Designing a Minibinder for Extracellular Metalloproteinase 3

How does a small helical protein cover greasy side chains while also satisfying the acids and exposed backbone around them? This site on extracellular metalloproteinase 3 poses that problem, with methionine, isoleucine and aromatic residues lying among aspartate and glutamates.

Target sequence: MPATDALPNVDAQEPPLTKTEREICKAYGGWGSFMQSMGLKPWESDDAEEGKAIIAAFASDKEEEDKTANKTSNANSGAGRG

Starting binder, 78 residues: SMREFVRNMIGRVRNILENNKRRGIPVTPPLYISLSSILTKLLIYAIRIGDEESIRQIIELMIMATERYIEMLRKANN

Folding the sequences together gives this model.
């Protein structure tokens, strides 16, 4: 359950993310940490748009790798937990 | 097109590194890994399409990212 309401409340500014984007976001320690790593401020609209574009590009890169290596694997190979 | 994708992504990576520099934010390990992965793929694409300017710019960004990552490691060491 995503019940992390840490200080500051930058995670409430998280845009809609795909599953892959959320996984990448977690690798950085959350949306606020991700935005900090990119030198961006999550509370500024221009920066939030740029951050979403960046994570979308990282996710697209990751998904492209998966498709190239394994187009149609068993659905269970990358899943398991709901 | 592939040319548009490569050139758009070059601009985005450059903006990330410039924002980091402007804000005094180090190139952290997860960022360096992400940038290295995407820059390597962009380089492969640029070579395939023969876009010499993109190749040069991608190599420049790889060097910039590496230099800033090494700078971060030196600060963590000291």
């Amino acid at each position: 359950m995503p019940a992390t309401d840490a200080l500051p409340n930058v995670d409430a500014q998280e845009p809609p993310l795909t599953k892959t984007e959320r996984e990448i976001c977690k690798a950085y320690g959350g949306w606020g940490s991700f935005m900090q790593s990119m030198g961006l401020k999550p509370w500024e609209s221009d920066d939030a748009e740029e951050g979403k574009a960046i994570i979308a590009a990282f996710a697209s890169d990751k998904e492209e790798e998966d498709k190239t290596a394994n187009k149609t694997s068993n659905a269970n190979s990358g899943a398991g937990r709901g | 097109s592939m040319r548009e994708f490569v050139r758009n992504m070059i601009g985005r990576v450059r903006n990330i590194l410039e924002n980091n520099k402007r804000r005094g934010i180090p190139v952290t390990p997860p960022l360096y890994i992400s940038l290295s992965s995407i820059l390597t793929k962009l380089l492969i694409y640029a070579i395939r399409i023969g876009d010499e300017e993109s190749i040069r710019q991608i190599i420049e960004l790889m060097i910039m990212a590496t230099e800033r990552y090494i700078e971060m490691l030196r600060k963590a060491n000291n």

All structures here, and the effect of every swap, are computed predictions rather than measurements. Each mutant is made from the running best, initially the starting binder. Swapped residues are always the binder's, and the partners they touch are the target's.

1. Problem: On the binder's second helix, Ile38 touches target Ala57, Phe58 and Asp61, and Lys41 forms a salt bridge with Asp61. What follows from Ile38 to Leu and Lys41 to Arg? Solution: The mutant is predicted to bind better and becomes the running best. Leu38 rests on Phe58, while Arg41 keeps the bridge and also reaches target Glu64. Arginine's broad charged group may suit this acidic patch, though either swap could be responsible.

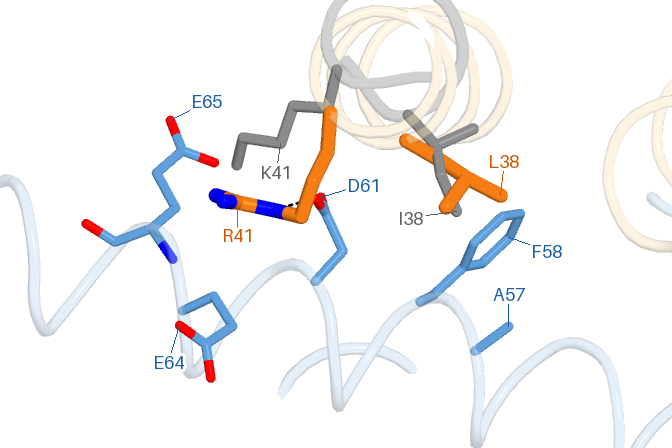
Ile38 to Leu and Lys41 to Arg near target Phe58 and Asp61, with old side chains gray, new ones orange and target residues blue. In every panel, a dashed line is a polar contact in that particular model; a bond that most other predictions lack is treated as absent in the text.

2. Problem: Binder Ile25, in a loop, grazes target Gln36, Ser37 and Gly39, while the binder's own Ser37 hydrogen-bonds to Asp61. What about Ile25 to Met and Ser37 to Met? Solution: Predicted binding is far worse. No reliable pose emerges, perhaps because methionine cannot replace serine's hydrogen bond.

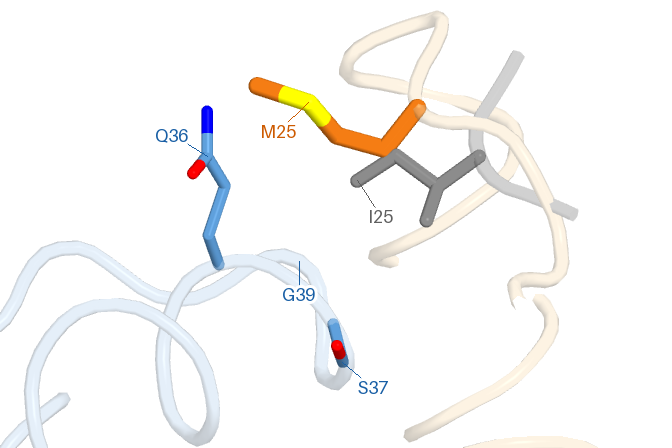
Ile25 to Met beside target Gln36, Ser37 and Gly39.

3. Problem: Binder Ser37 and Arg41 both engage target Asp61. How do Ser37 to Gln and Arg41 to Ile fare? Solution: They come out far behind in the prediction. The binder's placement is uncertain, but losing a positive charge beside several acids is a plausible cost.

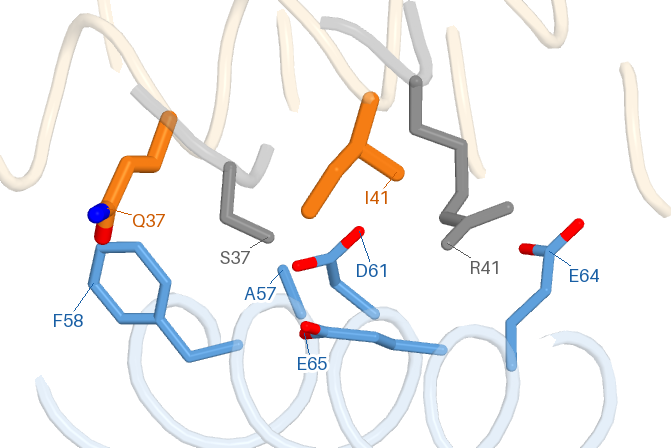
Ser37 to Gln and Arg41 to Ile near target Asp61 and Glu64.

4. Problem: Binder Pro30 lies against target Tyr28 and bonds to it through the backbone. What if Pro30 to Thr joins Ser37 to Asn and Arg41 to Tyr, which replace the partners of Asp61? Solution: The swaps are predicted to diminish binding sharply. There is no dependable pose, possibly because two separate anchors change at once.

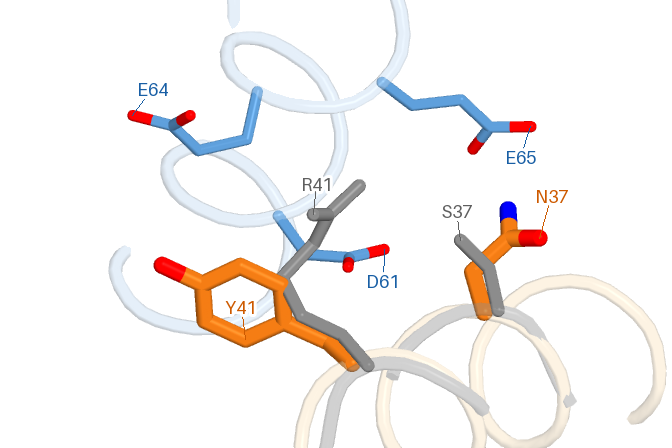
Ser37 to Asn and Arg41 to Tyr, overlaid on the earlier pose, near target Asp61 and Glu64.

5. Problem: Binder Ser37 bonds to target Asp61, and Arg41 touches Asp61 and Glu64. What do Ser37 to Arg and Arg41 to Lys do? Solution: This mutant is predicted to bind worse. Arg37 pairs with target Glu65 and Lys41 with Glu64, leaving Asp61 without its former bonds. Placement of charge seems to matter more than amount.

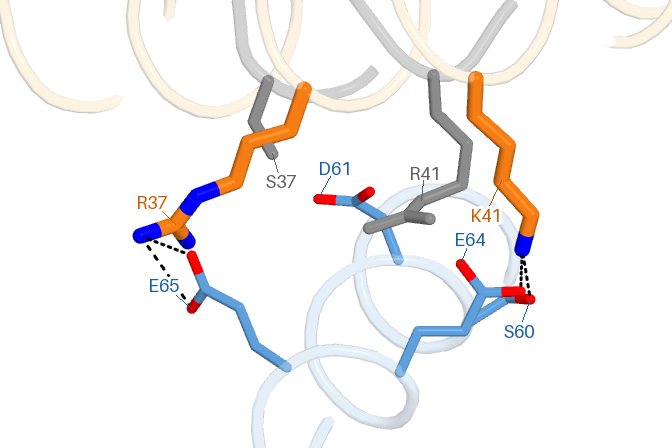
Ser37 to Arg and Arg41 to Lys near target Asp61, Glu64 and Glu65.

6. Problem: Binder Pro30 sits on target Tyr28, and Leu38 on Phe58. What comes of Pro30 to Gly and Leu38 to Met? Solution: Predicted binding falls steeply. The binder finds no convincing position. Both new residues are more flexible, which may loosen the fit against the rings.

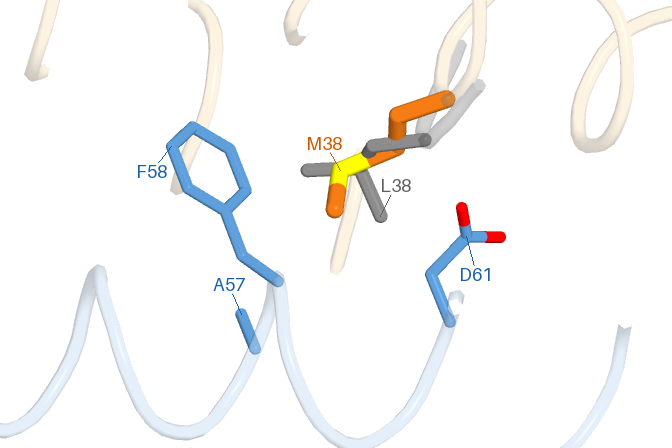
Leu38 to Met near target Ala57, Phe58 and Asp61.

7. Problem: Binder Leu31, Ser37 and Leu38 meet target Met38, Asp61 and Phe58, respectively. What about Leu31 to Val, Ser37 to Asn and Leu38 to Ile? Solution: The prediction puts this mutant far behind. Val31 touches Tyr28 instead, Asn37 only skims Asp61 and Glu65, and Ile38 meets Ala57 and Phe58. Losing hold of Met38 and Asp61 may explain the drop.

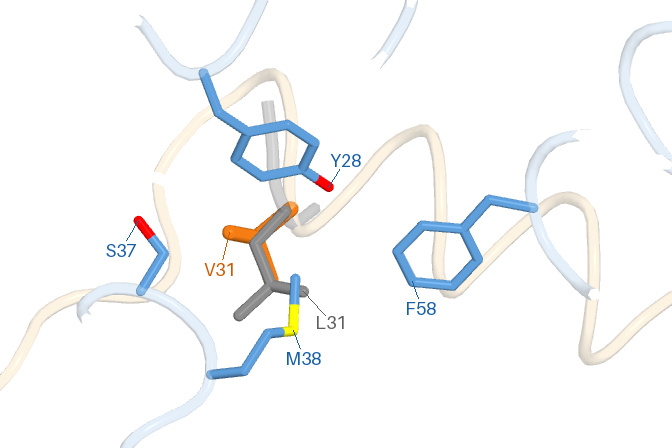
Leu31 to Val among target Tyr28, Met38 and Phe58.

8. Problem: Binder Asn20, on the first helix, bonds to the backbone of target Ser37, while Pro30 meets Tyr28 and Arg41 bridges to Asp61. What results from Asn20 to Arg, Pro30 to His and Arg41 to Lys? Solution: Predicted binding is about unchanged, so the running best stays. In a shifted pose, Arg20 bonds to target Glu50 and the Met38 backbone, His30 meets target Ser37, and Lys41 pairs with Asp61 and Glu65. Binder Arg12 loses its bridge to Glu50, so gains and losses may cancel.

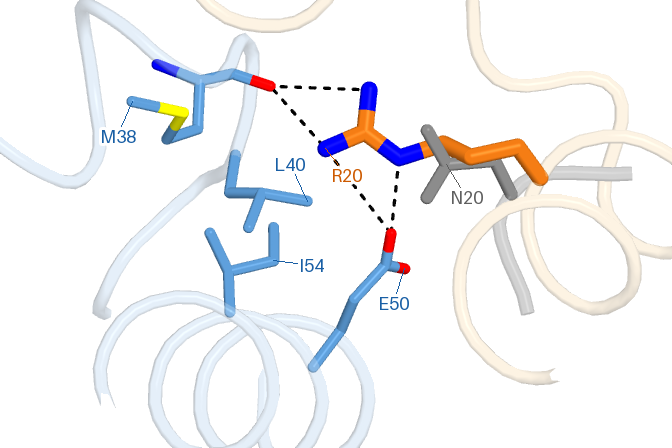
Asn20 to Arg near target Met38, Leu40 and Glu50, with the old binder overlaid on the new pose.

9. Problem: Binder Asn20 bonds to the backbone of target Ser37, while Met64, on the third helix, has no steady partner. What follows from Asn20 to Leu and Met64 to Glu? Solution: The pair is predicted to boost binding and is kept. Leu20 lies against target Met38, whose backbone gains a hydrogen bond from binder Asn19. Glu64 makes no steady contact, so covering the greasy methionine is the likelier, though unproven, cause.

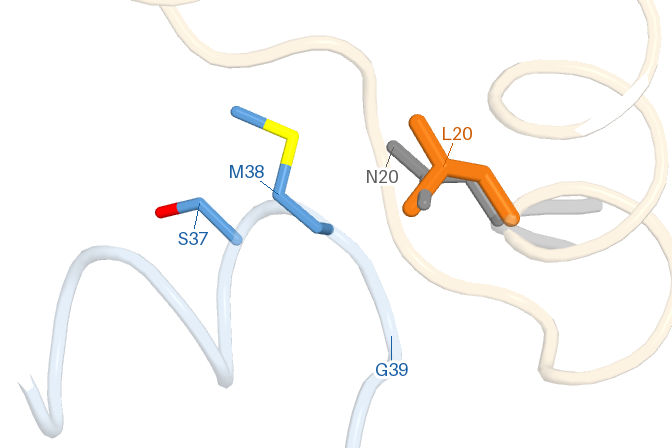
Asn20 to Leu beside target Ser37, Met38 and Gly39.

10. Problem: Binder Met9 grazes target Ala57, Ile33 has no steady partner, and Ser34 bonds to Tyr28 and touches Phe58. How do Met9 to Gln, Ile33 to Lys and Ser34 to Asp fare? Solution: They come out ahead in the prediction and carry forward. Asp34 keeps serine's contacts and adds packing against Tyr28, while contacts at the other two positions are unchanged. A carboxylate accepts hydrogen bonds well from tyrosine, which may contribute.

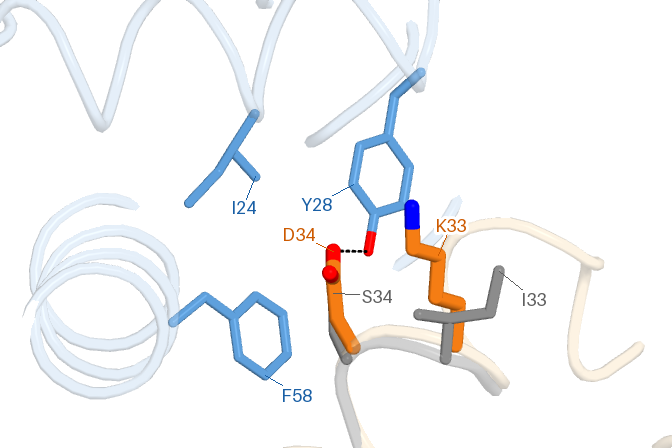
Ser34 to Asp and Ile33 to Lys with target Ile24, Tyr28 and Phe58.

11. Problem: Binder Arg12 lies along target Ala53 and Ile54, Leu20 on Met38, and Leu38 on Phe58 and Asp61. What about Arg12 to Glu, Leu20 to Gly and Leu38 to Ala? Solution: The mutant is predicted to bind far worse. No trustworthy pose remains. Removing two leucines and putting an acid near target Glu50 could each hurt.

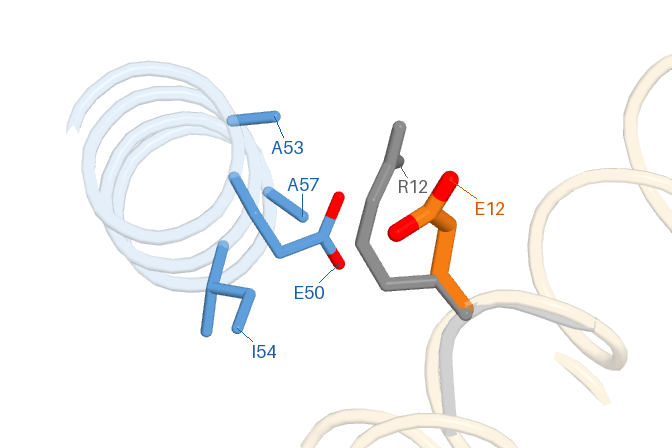
Arg12 to Glu, overlaid on the earlier pose, near target Glu50, Ala53 and Ile54.

12. Problem: Binder Arg23 bonds to the backbone of target Gly39, near the like charge of target Lys41, while Pro30 meets Tyr28 and Ser37 bonds to Asp61. What do Arg23 to Gln, Pro30 to Glu and Ser37 to Ala do? Solution: They are predicted to diminish binding. Gln23 and Glu30 preserve the backbone bonds, but Ala37 hardly reaches Asp61, making the missing hydroxyl the leading suspect.

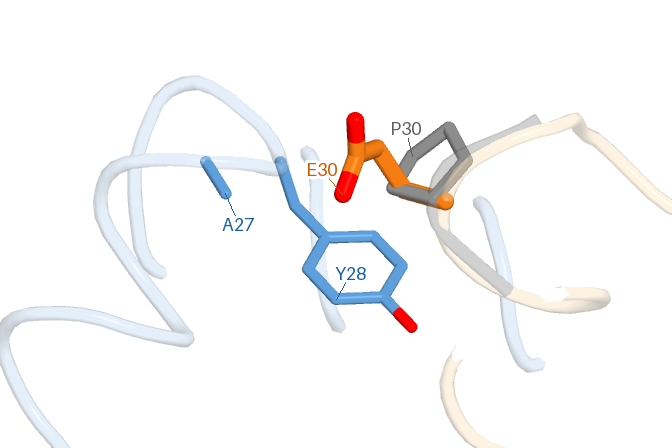
Pro30 to Glu beside target Ala27 and Tyr28.

13. Problem: Binder Leu20 covers target Met38, and Leu35 touches Phe58. What comes of Leu20 to Asn and Leu35 to Trp? Solution: This pair comes out far behind in the prediction. Both new side chains merely brush those partners. Asparagine probably gives up nonpolar packing, and tryptophan may be too bulky to settle in.

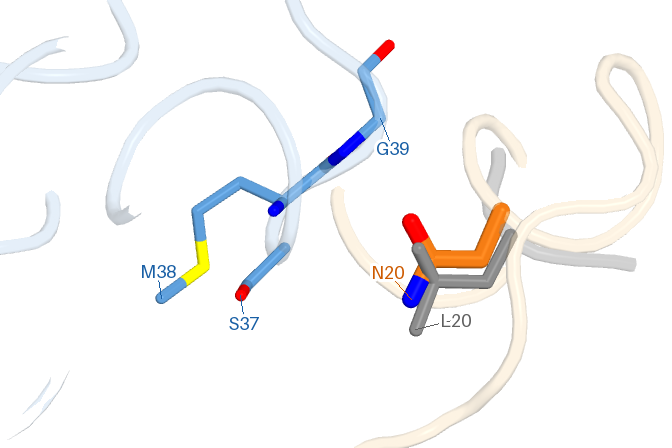
Leu20 to Asn beside target Ser37, Met38 and Gly39.

14. Problem: Binder Arg12 and Ile16 both touch target Ile54, and Tyr45 grazes Glu64. What follows from Arg12 to Leu, Ile16 to Lys and Tyr45 to Phe? Solution: Binding is predicted to be worse. Leu12 keeps Ile54, Phe45 has no steady partner, and Lys16 bonds to Glu50 and the Met38 backbone. Binder Asn19 loses its bonds to the backbone of Met38 and Gly39, so lysine may be displacing a useful neighbor.

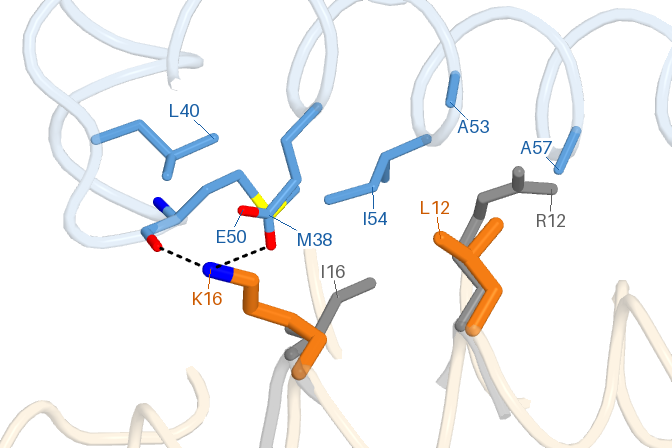
Arg12 to Leu and Ile16 to Lys near target Met38, Glu50 and Ile54.

15. Problem: Binder Phe5 and Ala76, on the first and third helices, lack steady target contacts. What about Phe5 to Tyr and Ala76 to Met? Solution: The prediction is essentially level, and neither swap is kept. Tyr5 just reaches target Ser60 and Met76 has no steady partner, so both are probably too peripheral to matter.

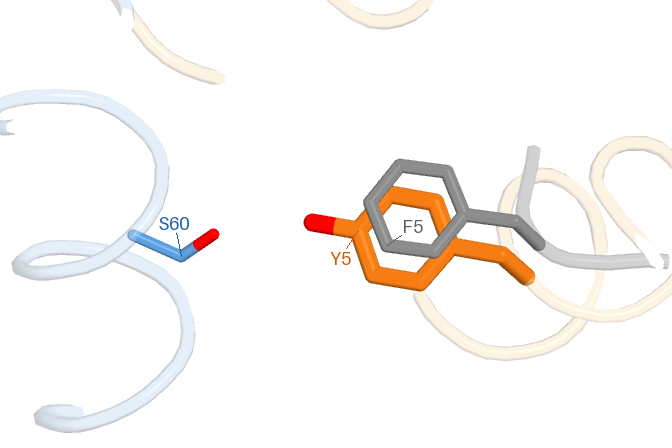
Phe5 to Tyr near target Ser60.

16. Problem: Binder Leu35 touches target Phe58, Ser37 bonds to Asp61, and Arg41 spans Asp61, Glu64 and Glu65. How do Leu35 to Glu, Ser37 to Pro and Arg41 to Leu fare? Solution: A large loss of binding is predicted. The pose is unresolved, but a charge beside Phe58, a proline within a helix and a lost salt bridge are all plausible causes.

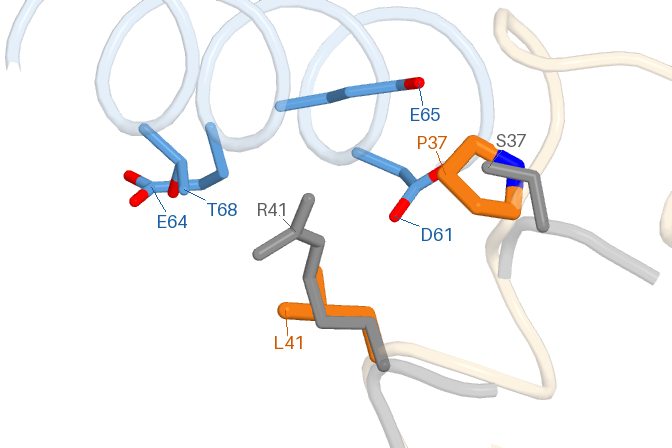
Ser37 to Pro and Arg41 to Leu, overlaid on the earlier pose, near target Asp61, Glu64 and Glu65.

17. Problem: Binder Asn8 has no steady partner, Ile16 touches target Ile54, and the loop residue Thr28 skims target Tyr28 and Ser37. What results from Asn8 to Ser, Ile16 to Leu and Thr28 to Ile? Solution: The mutant is predicted to bind better and becomes the running best. Ser8 stays uninvolved, Leu16 meets target Met38, and Ile28 rests on Tyr28. Binder Leu31 also gains contact with Tyr28, and Arg12 regains its bridge to Glu50. Fuller nonpolar coverage probably helps, though no single swap can take the credit.

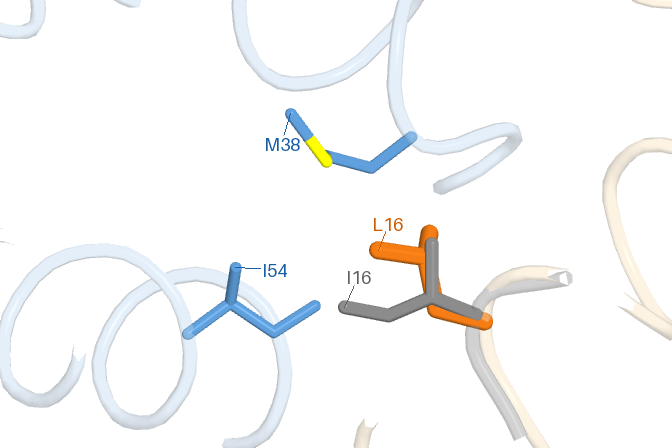
Ile16 to Leu near target Met38 and Ile54.

Mutant 17 is the overall best, with a confidently modelled interface, and is predicted to bind far better than the start. It carries the swaps of mutants 1, 9, 10 and 17.

Final sequence: SMREFVRSQIGRVRNLLENLKRRGIPVIPPLYKDLSSLLTRLLIYAIRIGDEESIRQIIELMIEATERYIEMLRKANN

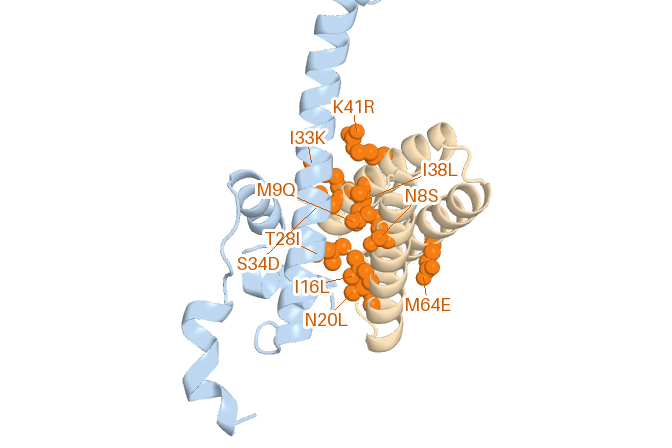
The final complex, with the target pale blue, the binder pale orange and side chains that differ from the start as orange spheres.

What, then, does this target want? The predictions favor medium-sized nonpolar side chains over target Tyr28, Met38 and Phe58: leucines at binder positions 16, 20, 31, 35 and 38, along with Ile28 and Pro30. Around them they favor well-placed polar partners. Binder Ser37 and Arg41 hold target Asp61, Asp34 bonds to Tyr28, Arg12 pairs with Glu50, and Asn19 and Arg23 satisfy the target backbone at Met38 and Gly39.

Because the swaps come in groups, individual roles remain inferences. Still, every mutant that replaces binder Ser37 comes out behind. The predictions also disfavor mutants that remove the positive charge at binder position 41, or that trade the interface leucines for tiny, polar or very bulky residues.